Side-chain choices for a nanobody against ferrous iron transport protein A

The target is ferrous iron transport protein A from the Terrabacteria group: MTLKSAVIGDTYVVEAINLDIGTRRRLGALGITRGTPVRMLNRNRGGTVILMVRGSRLAVGKRIAKSIEIRRLSYEKRIKCRVCR

The starting binder is a nanobody: QVQLQESGGGLVQPGGSLRLSCAASGFTFSDYGMSWVRQAPGEGREWVSDISPDGSFTFYADSVKGRFTIARDNVKNTLYLLMDSLKSDDTAVYYCARPPDPDIFLLGGGYAHWGQGTQVTVSS

In silico complex, binder last:
């Protein structure tokens, strides 16, 4: 599944970033790489997604949201993940 | 290249209102989130507000929430800050700012381009 399909309030782990190297490097500089926990905060009809990543809020556009593959973080890992609050 | 030009500042009494404008050129305005940041005399820059590219999400610093409104006109390529119930603590140079990337927008930080600023002075 991708960030486009994420459920508001749920926490995920980034599995893959299917984007050009420049965009991947920029996401990495903001803390988004494979294995990064992210919490889904909100989305609009235009496909913009608001995420919590490492204690910061990040807005990403539809192109990026549909290209980031995620998996659900287990209940036990969500409880221990301080940056996902 | 990228150009941001603020206007609309001035002298106003406490409790007054102002509308700031930021004219944008040299890039596709509607692709970028935009922000207002202010700097009081002798202080560091303080984040004021963010708005998403299509205007659907807005965010405010606690110090201005309920009094300031960020807005944008993607036809006129203009960003606005509507300031109501102004206080002396709002006295600062106000800057329009753009993040480095169109589809990635760190809320409350991370700006690559800035305007020259417009002075807002709130005094009795």
């Amino acid at each position: 599944m991708t960030l486009k399909s994420a459920v508001i309030g749920d926490t995920y782990v980034v599995e893959a970033i299917n984007l050009d190297i420049g965009t991947r490097r920029r996401l990495g500089a903001l803390g988004i790489t494979r294995g990064t926990p992210v919490r889904m905060l909100n989305r609009n009809r235009g496909g913009t997604v608001i995420l919590m990543v490492r204690g910061s809020r990040l807005a990403v556009g539809k192109r990026i949201a549909k290209s980031i593959e995620i998996r659900r973080l287990s209940y036990e890992k969500r409880i221990k993940c301080r940056v996902c609050r | 290249q990228v150009q941001l030009q603020e206007s609309g500042g001035g002298l106003v009494q406490p409790g007054g209102s102002l509308r700031l404008s930021c004219a944008a050129s040299g890039f596709t305005f509607s692709d970028y989130g935009m922000s207002w940041v202010r700097q009081a005399p002798g202080e560091g820059r303080e984040w004021v507000s963010d708005i998403s590219p299509d205007g659907s999400f807005t965010f405010y610093a606690d110090s201005v929430k309920g009094r300031f409104t960020i807005a944008r006109d993607n036809v006129k390529n203009t960003l606005y800050l509507l300031m109501d119930s102004l206080k002396s603590d709002d006295t600062a140079v106000y800057y329009c700012a753009r993040p480095p990337d169109p589809d990635i927008f760190l809320l409350g930080g991370g700006y690559a381009h800035w305007g020259q600023g417009t002075q807002v002075t709130v005094s009795s």

Numbering runs sequentially along each chain, without an antibody scheme. Structures and outcomes alike are computed, and no experiment backs them.

The site combines strands and helices. The binder's CDR2 loop meets target N42, R43, N44 and I50. Its CDR3 loop forms backbone hydrogen bonds with target R57, A59 and G61, and reaches the target's helical R26, L27, L30, R63 and I64. Each variant is built on and compared with the working design, the best so far.

Problem: Is the predicted effect of P100K with L107G on affinity positive, negative, or null?

Solution: Strongly negative. Binder P100 has no steady contact, while L107 lies against target R57 and bonds to its backbone. The variant cannot be placed reliably. Glycine may loosen that pairing, but neither replacement is tested alone.

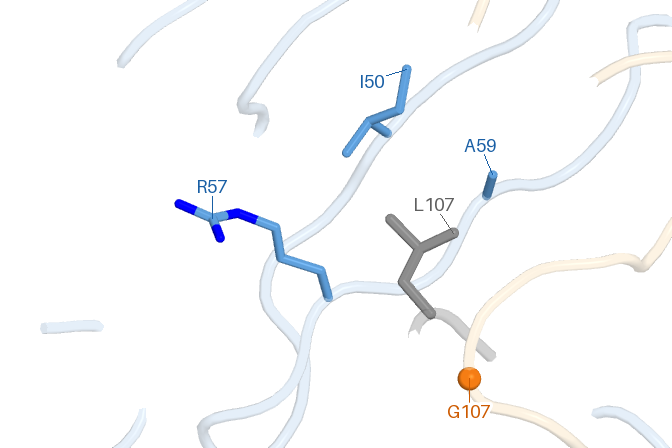
L107G near target I50, R57 and A59, with the old side chain gray, the new orange and target residues blue. These views use one predicted model apiece and draw its polar contacts as dashes; the text follows the consensus of the predictions, so the two can differ.

Problem: Is the nanobody predicted to bind better with F59Y and L106W?

Solution: No, far worse. Binder F59 covers target I50, and binder L106 rests against target L30 and L58. No dependable pose emerges afterward; added polarity or bulk may disturb these hydrophobic contacts.

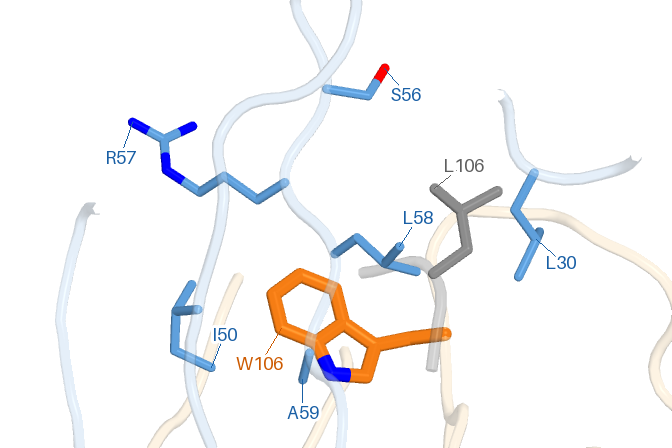
L106W near target L30, R57 and L58.

Problem: L106V: keep or toss?

Solution: Toss; predicted binding worsens. The pose becomes uncertain. Valine is one carbon shorter than leucine and may struggle to reach target L30 and L58.

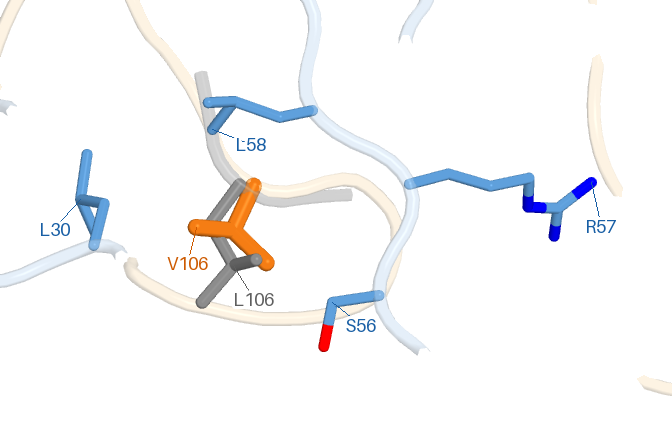
L106V beside target L30, S56, R57 and L58.

Problem: Where does D103K with F105W belong: stronger binder, weaker binder, or no change?

Solution: Much weaker, by prediction. Binder D103 forms a salt bridge with target R63, and binder F105 lies over target A59. The variant has no trustworthy placement. Lysine could repel the arginine, or tryptophan could crowd the strand.

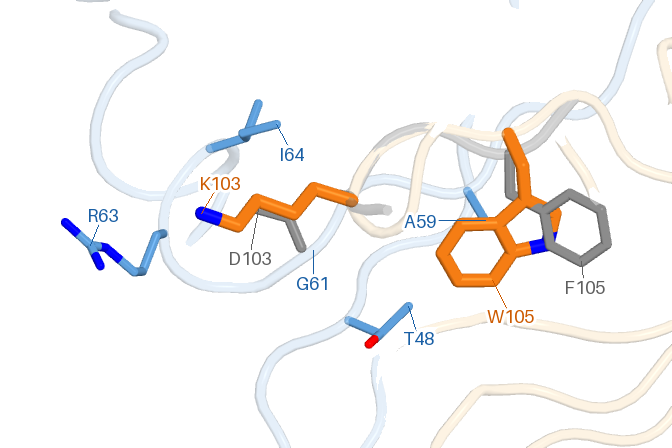
D103K and F105W near target A59, G61 and R63.

Problem: Should we expect L107I to boost binding?

Solution: Yes, a large boost is predicted, and this becomes the working design. Both residues touch target R57 and bond to its backbone, so the contacts do not explain the gain. Isoleucine branches closer to the backbone, which may favor the extended shape needed for strand pairing.

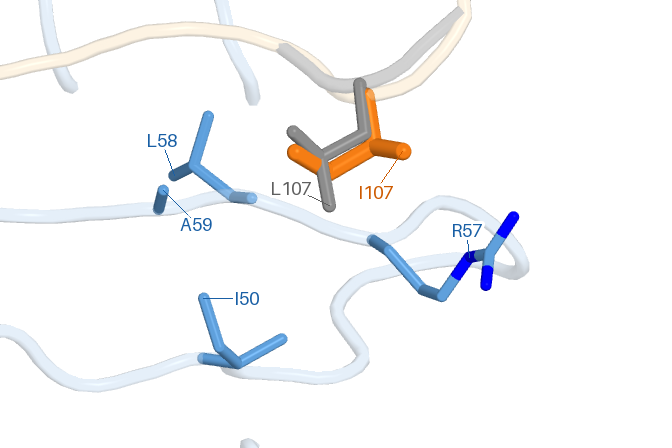
L107I beside target I50, R57, L58 and A59.

Problem: Is the computed effect of L106P with I107A positive, negative, or null?

Solution: Strongly negative. In the working design, L106 grazes target L30 and S56 through L58, while binder I107 pairs with target R57. The variant's pose is unresolved. Proline may distort the paired backbone, and alanine offers little packing surface.

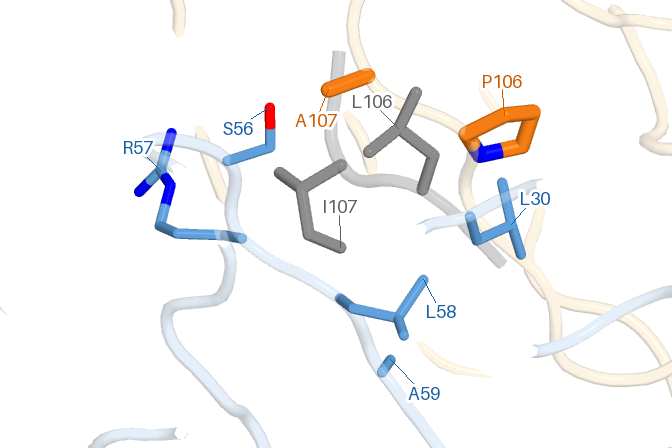
L106P and I107A overlaid on the earlier pose, near target L30, R57 and L58.

Problem: Does modelled binding improve with F59I and L106F?

Solution: No, it is far worse. Binder F59 covers target I50 and binder L106 sits lightly by target L30, but their replacements cannot be located reliably. Both remain hydrophobic, suggesting that shape matters too.

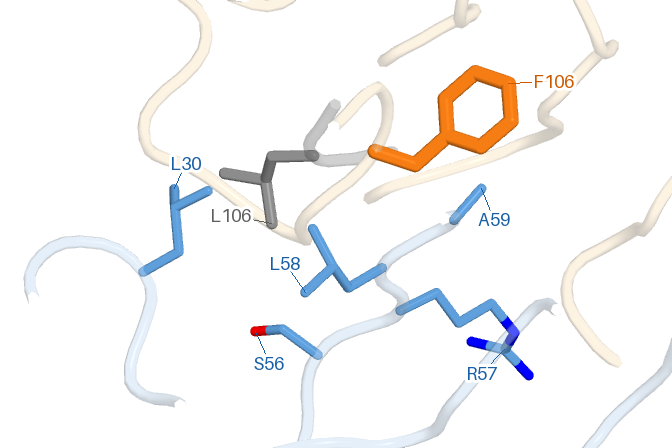
L106F near target L30, R57 and L58.

Problem: S56T with I107L: keep or toss?

Solution: Toss; predicted binding worsens greatly. The hydrogen bonds to target N44 and R57 persist, and binder F59 gains contact with target R57. Leucine is the likely cause, since it reverses the earlier gain from isoleucine alone.

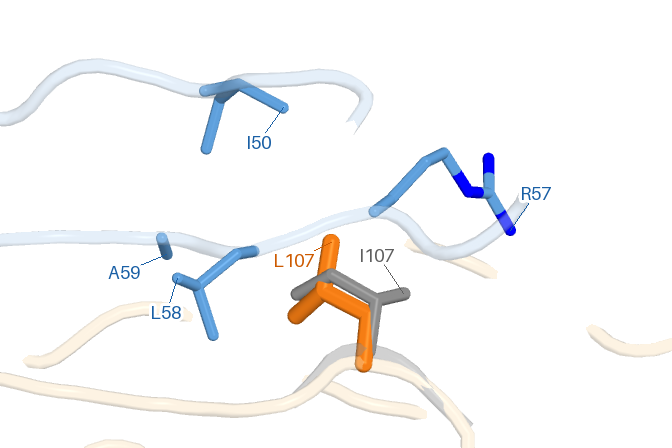
I107L beside target I50, R57 and A59.

Problem: Does S56T with L106Y sort as stronger, weaker, or unchanged?

Solution: Much weaker in the prediction. Binder T56 keeps the bond to target N44 and presses against it. Binder Y106 bonds to the backbone of target L30 and, where leucine only grazes, fits closely against target L30 and S56 through L58. These added contacts leave the decline unexplained.

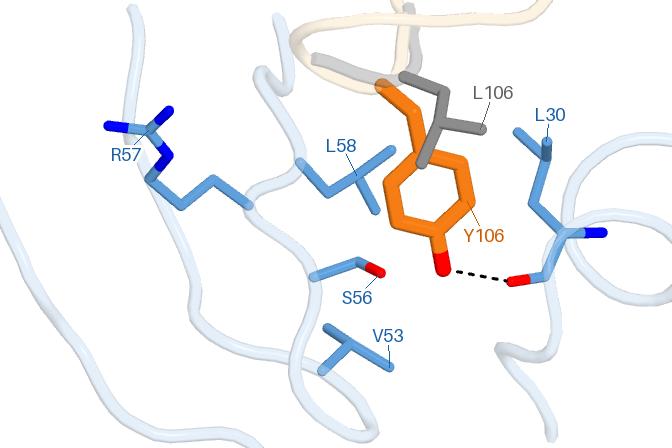
L106Y among target L30, V53, S56, R57 and L58.

Problem: Should we expect a boost from S56T with F105V?

Solution: Yes, a boost is predicted, and both enter the working design. Binder T56 retains the bond to target N44. Binder V105 keeps the backbone bond to target A59 but loses phenylalanine's packing there, so the ring appears dispensable. Neither replacement can take sole credit.

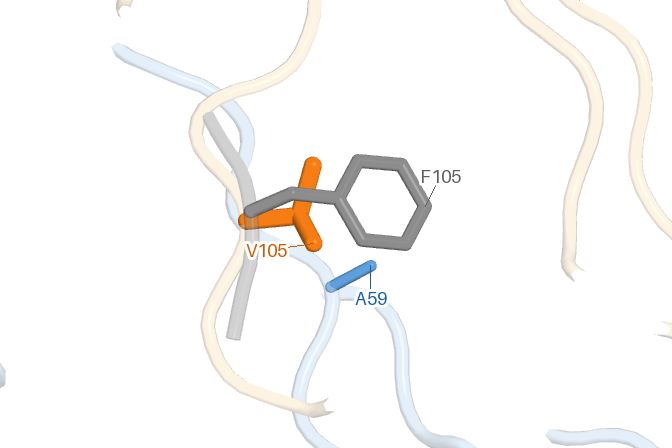
F105V beside target A59.

Problem: Is the predicted effect of S52I with V105Q positive, negative, or null?

Solution: Positive, and both are carried forward. Binder I52 reaches target T48, where serine has no steady contact, and binder Q105 preserves the backbone bond to target A59. Binder F57 and I107 lose contact with target T48 and I50, respectively. The new packing may help, though its share is unknown.

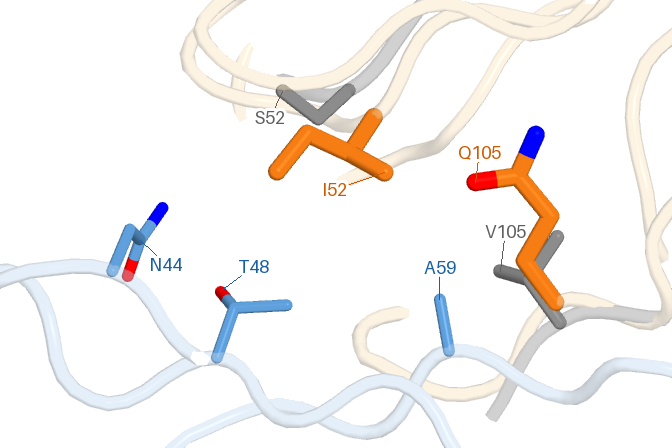
V105Q and S52I near target N44, T48 and A59.

Problem: Is binding predicted to be better with T56S and I107Y?

Solution: No, far worse. The bonds to target N44 and R57 survive, and tyrosine adds contact with target A59. The contacts give no clear reason, although both positions lose branching near the backbone.

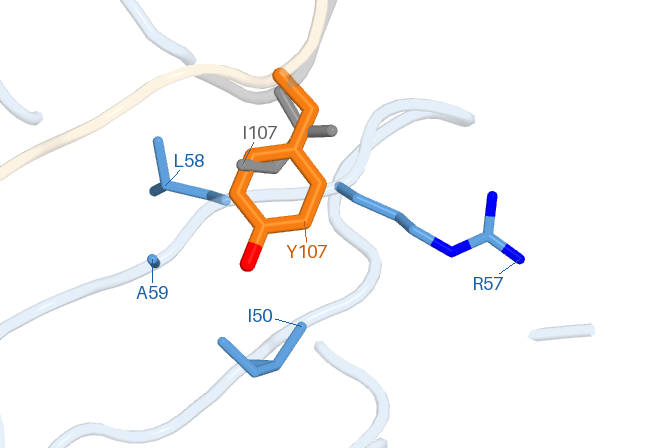
I107Y beside target I50, R57 and A59.

Problem: F59Q: keep or toss?

Solution: Toss; computed binding worsens sharply. Glutamine gains a hydrogen bond to target R57 but gives up the ring's contact with target I50. A polar bond apparently cannot substitute for covering that hydrophobic side chain.

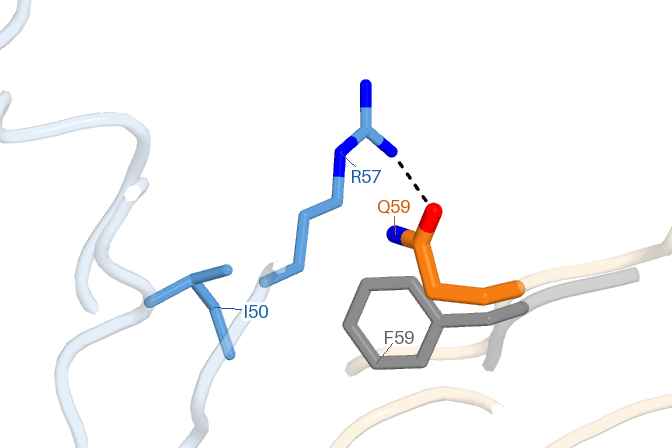
F59Q near target I50 and R57.

Problem: Which bin takes D101T with D103W: stronger, weaker, or no change?

Solution: Essentially no predicted change, so the working design stays. Binder T101 still touches target R26 but loses the salt bridge, while binder W103 keeps the backbone bond and packing at target G61. New contacts from binder P100 and I104 to target R26 may compensate.

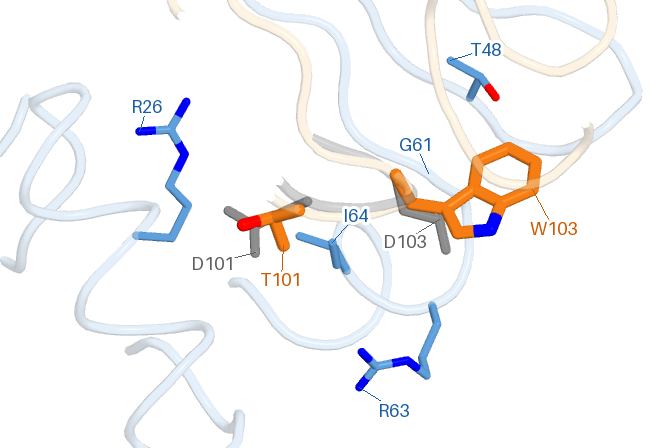
D103W and D101T near target R26, G61 and R63.

Problem: Should we expect T56L with I107D to boost binding?

Solution: No, expect a steep decline. The original residues bond to target N44 and R57; the variant finds no convincing pose. Leucine lacks threonine's hydroxyl, and aspartate may suit strand pairing poorly despite the nearby arginine's opposite charge.

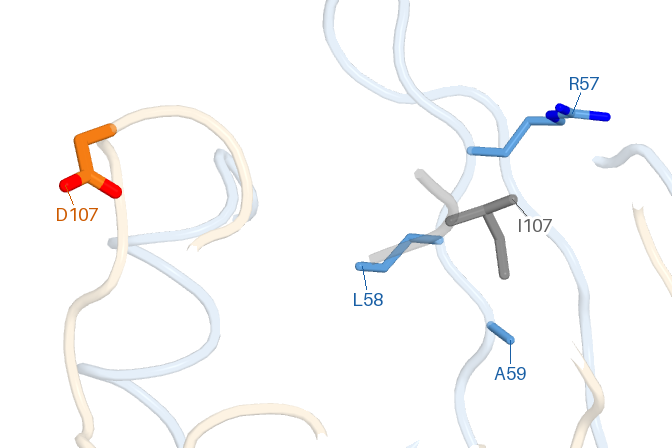
I107D overlaid on the earlier pose, near target R57, L58 and A59.

Problem: Is the modelled effect of Q105S on affinity positive, negative, or null?

Solution: Negative. Both residues make the same backbone bond to target A59, so the contacts do not account for the preference.

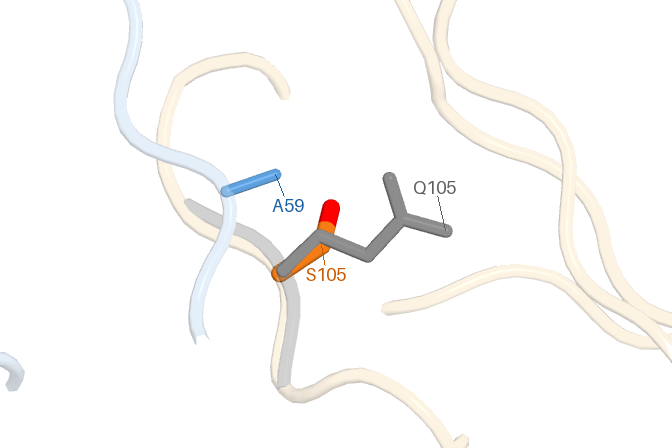
Q105S beside target A59.

Problem: Does predicted binding improve with I107W?

Solution: No, it is far worse. Tryptophan retains both the backbone bond and the contact with target R57. As with leucine, the loss may reflect a preference for isoleucine's compact, strand-favoring shape.

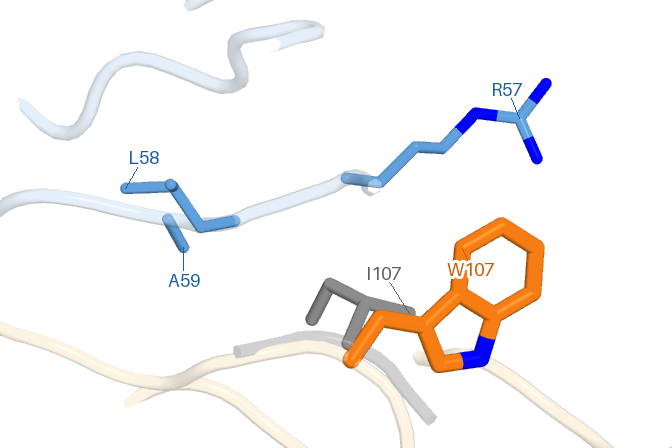
I107W beside target R57, L58 and A59.

Problem: D54L with D103T: keep or toss?

Solution: Toss; predicted binding worsens. Binder L54 loses aspartate's hydrogen bond to target N44 and only brushes target N44 and G46. Binder T103 keeps its backbone bond to target G61 while its packing shifts to target I64. The lost bond is a plausible cause, but is not isolated.

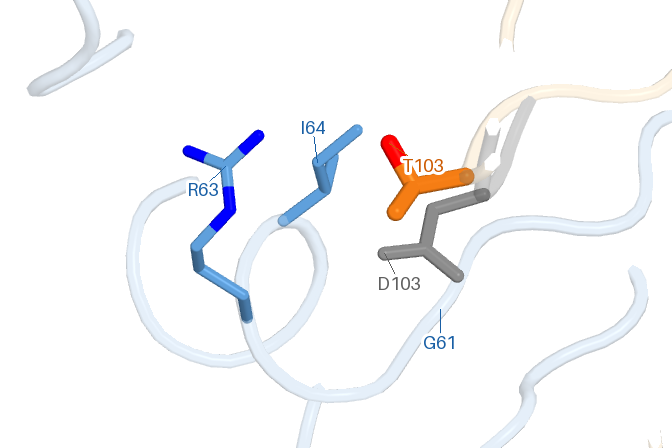
D103T near target G61, R63 and I64.

Problem: Does F57Q with I107W sort as stronger, weaker, or unchanged?

Solution: Much weaker, as computed. Binder F57 spreads across target N42, R43, N44 and I50, and binder I107 pairs with target R57. The variant has no reliable placement. I107W already fares badly alone, so the cost of losing the ring is unknown.

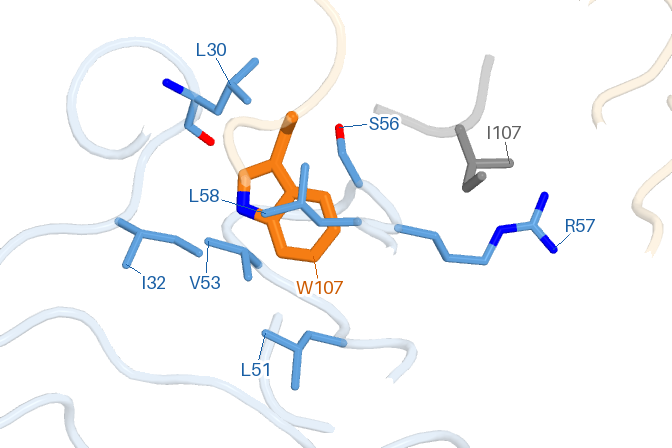
I107W overlaid on the earlier pose, near target L30, V53, R57 and L58.

The best design overall carries S52I, S56T, F105Q and L107I, has a confidently modelled interface, and is predicted to bind far better than the start: QVQLQESGGGLVQPGGSLRLSCAASGFTFSDYGMSWVRQAPGEGREWVSDIIPDGTFTFYADSVKGRFTIARDNVKNTLYLLMDSLKSDDTAVYYCARPPDPDIQLIGGGYAHWGQGTQVTVSS

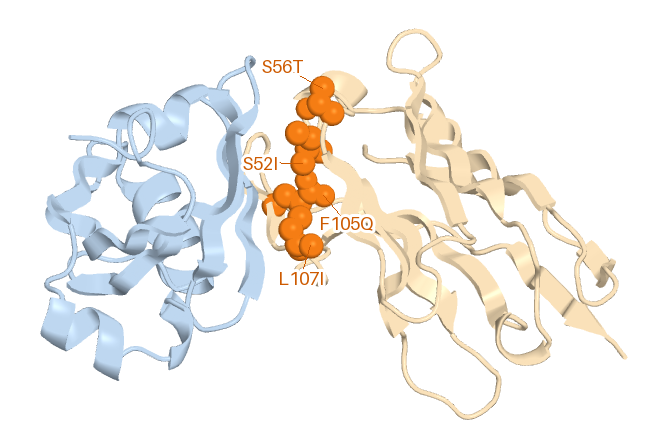
The final complex, with the target pale blue, the binder pale orange and side chains differing from the start as orange spheres.

What, then, does this target want? The predictions favor a CDR3 whose backbone at 103, 105 and 107 pairs with target G61, A59 and R57. Isoleucine at binder 107 is the clearest preference, and glutamine outranks serine at 105. Binder I104 and L106 supply hydrophobic contact with target L27, I64, L30 and L58. The binder's aspartates at 101 and 103 appear negotiable, at least as a pair.

In CDR2, the favored design places F57 and F59 over target I50, hydrogen-bonding D54 and T56 beside target N44, and I52 against target T48. The predictions discourage glutamine at binder 59, shrinking or enlarging L106, and replacing I107, even when a replacement adds contacts.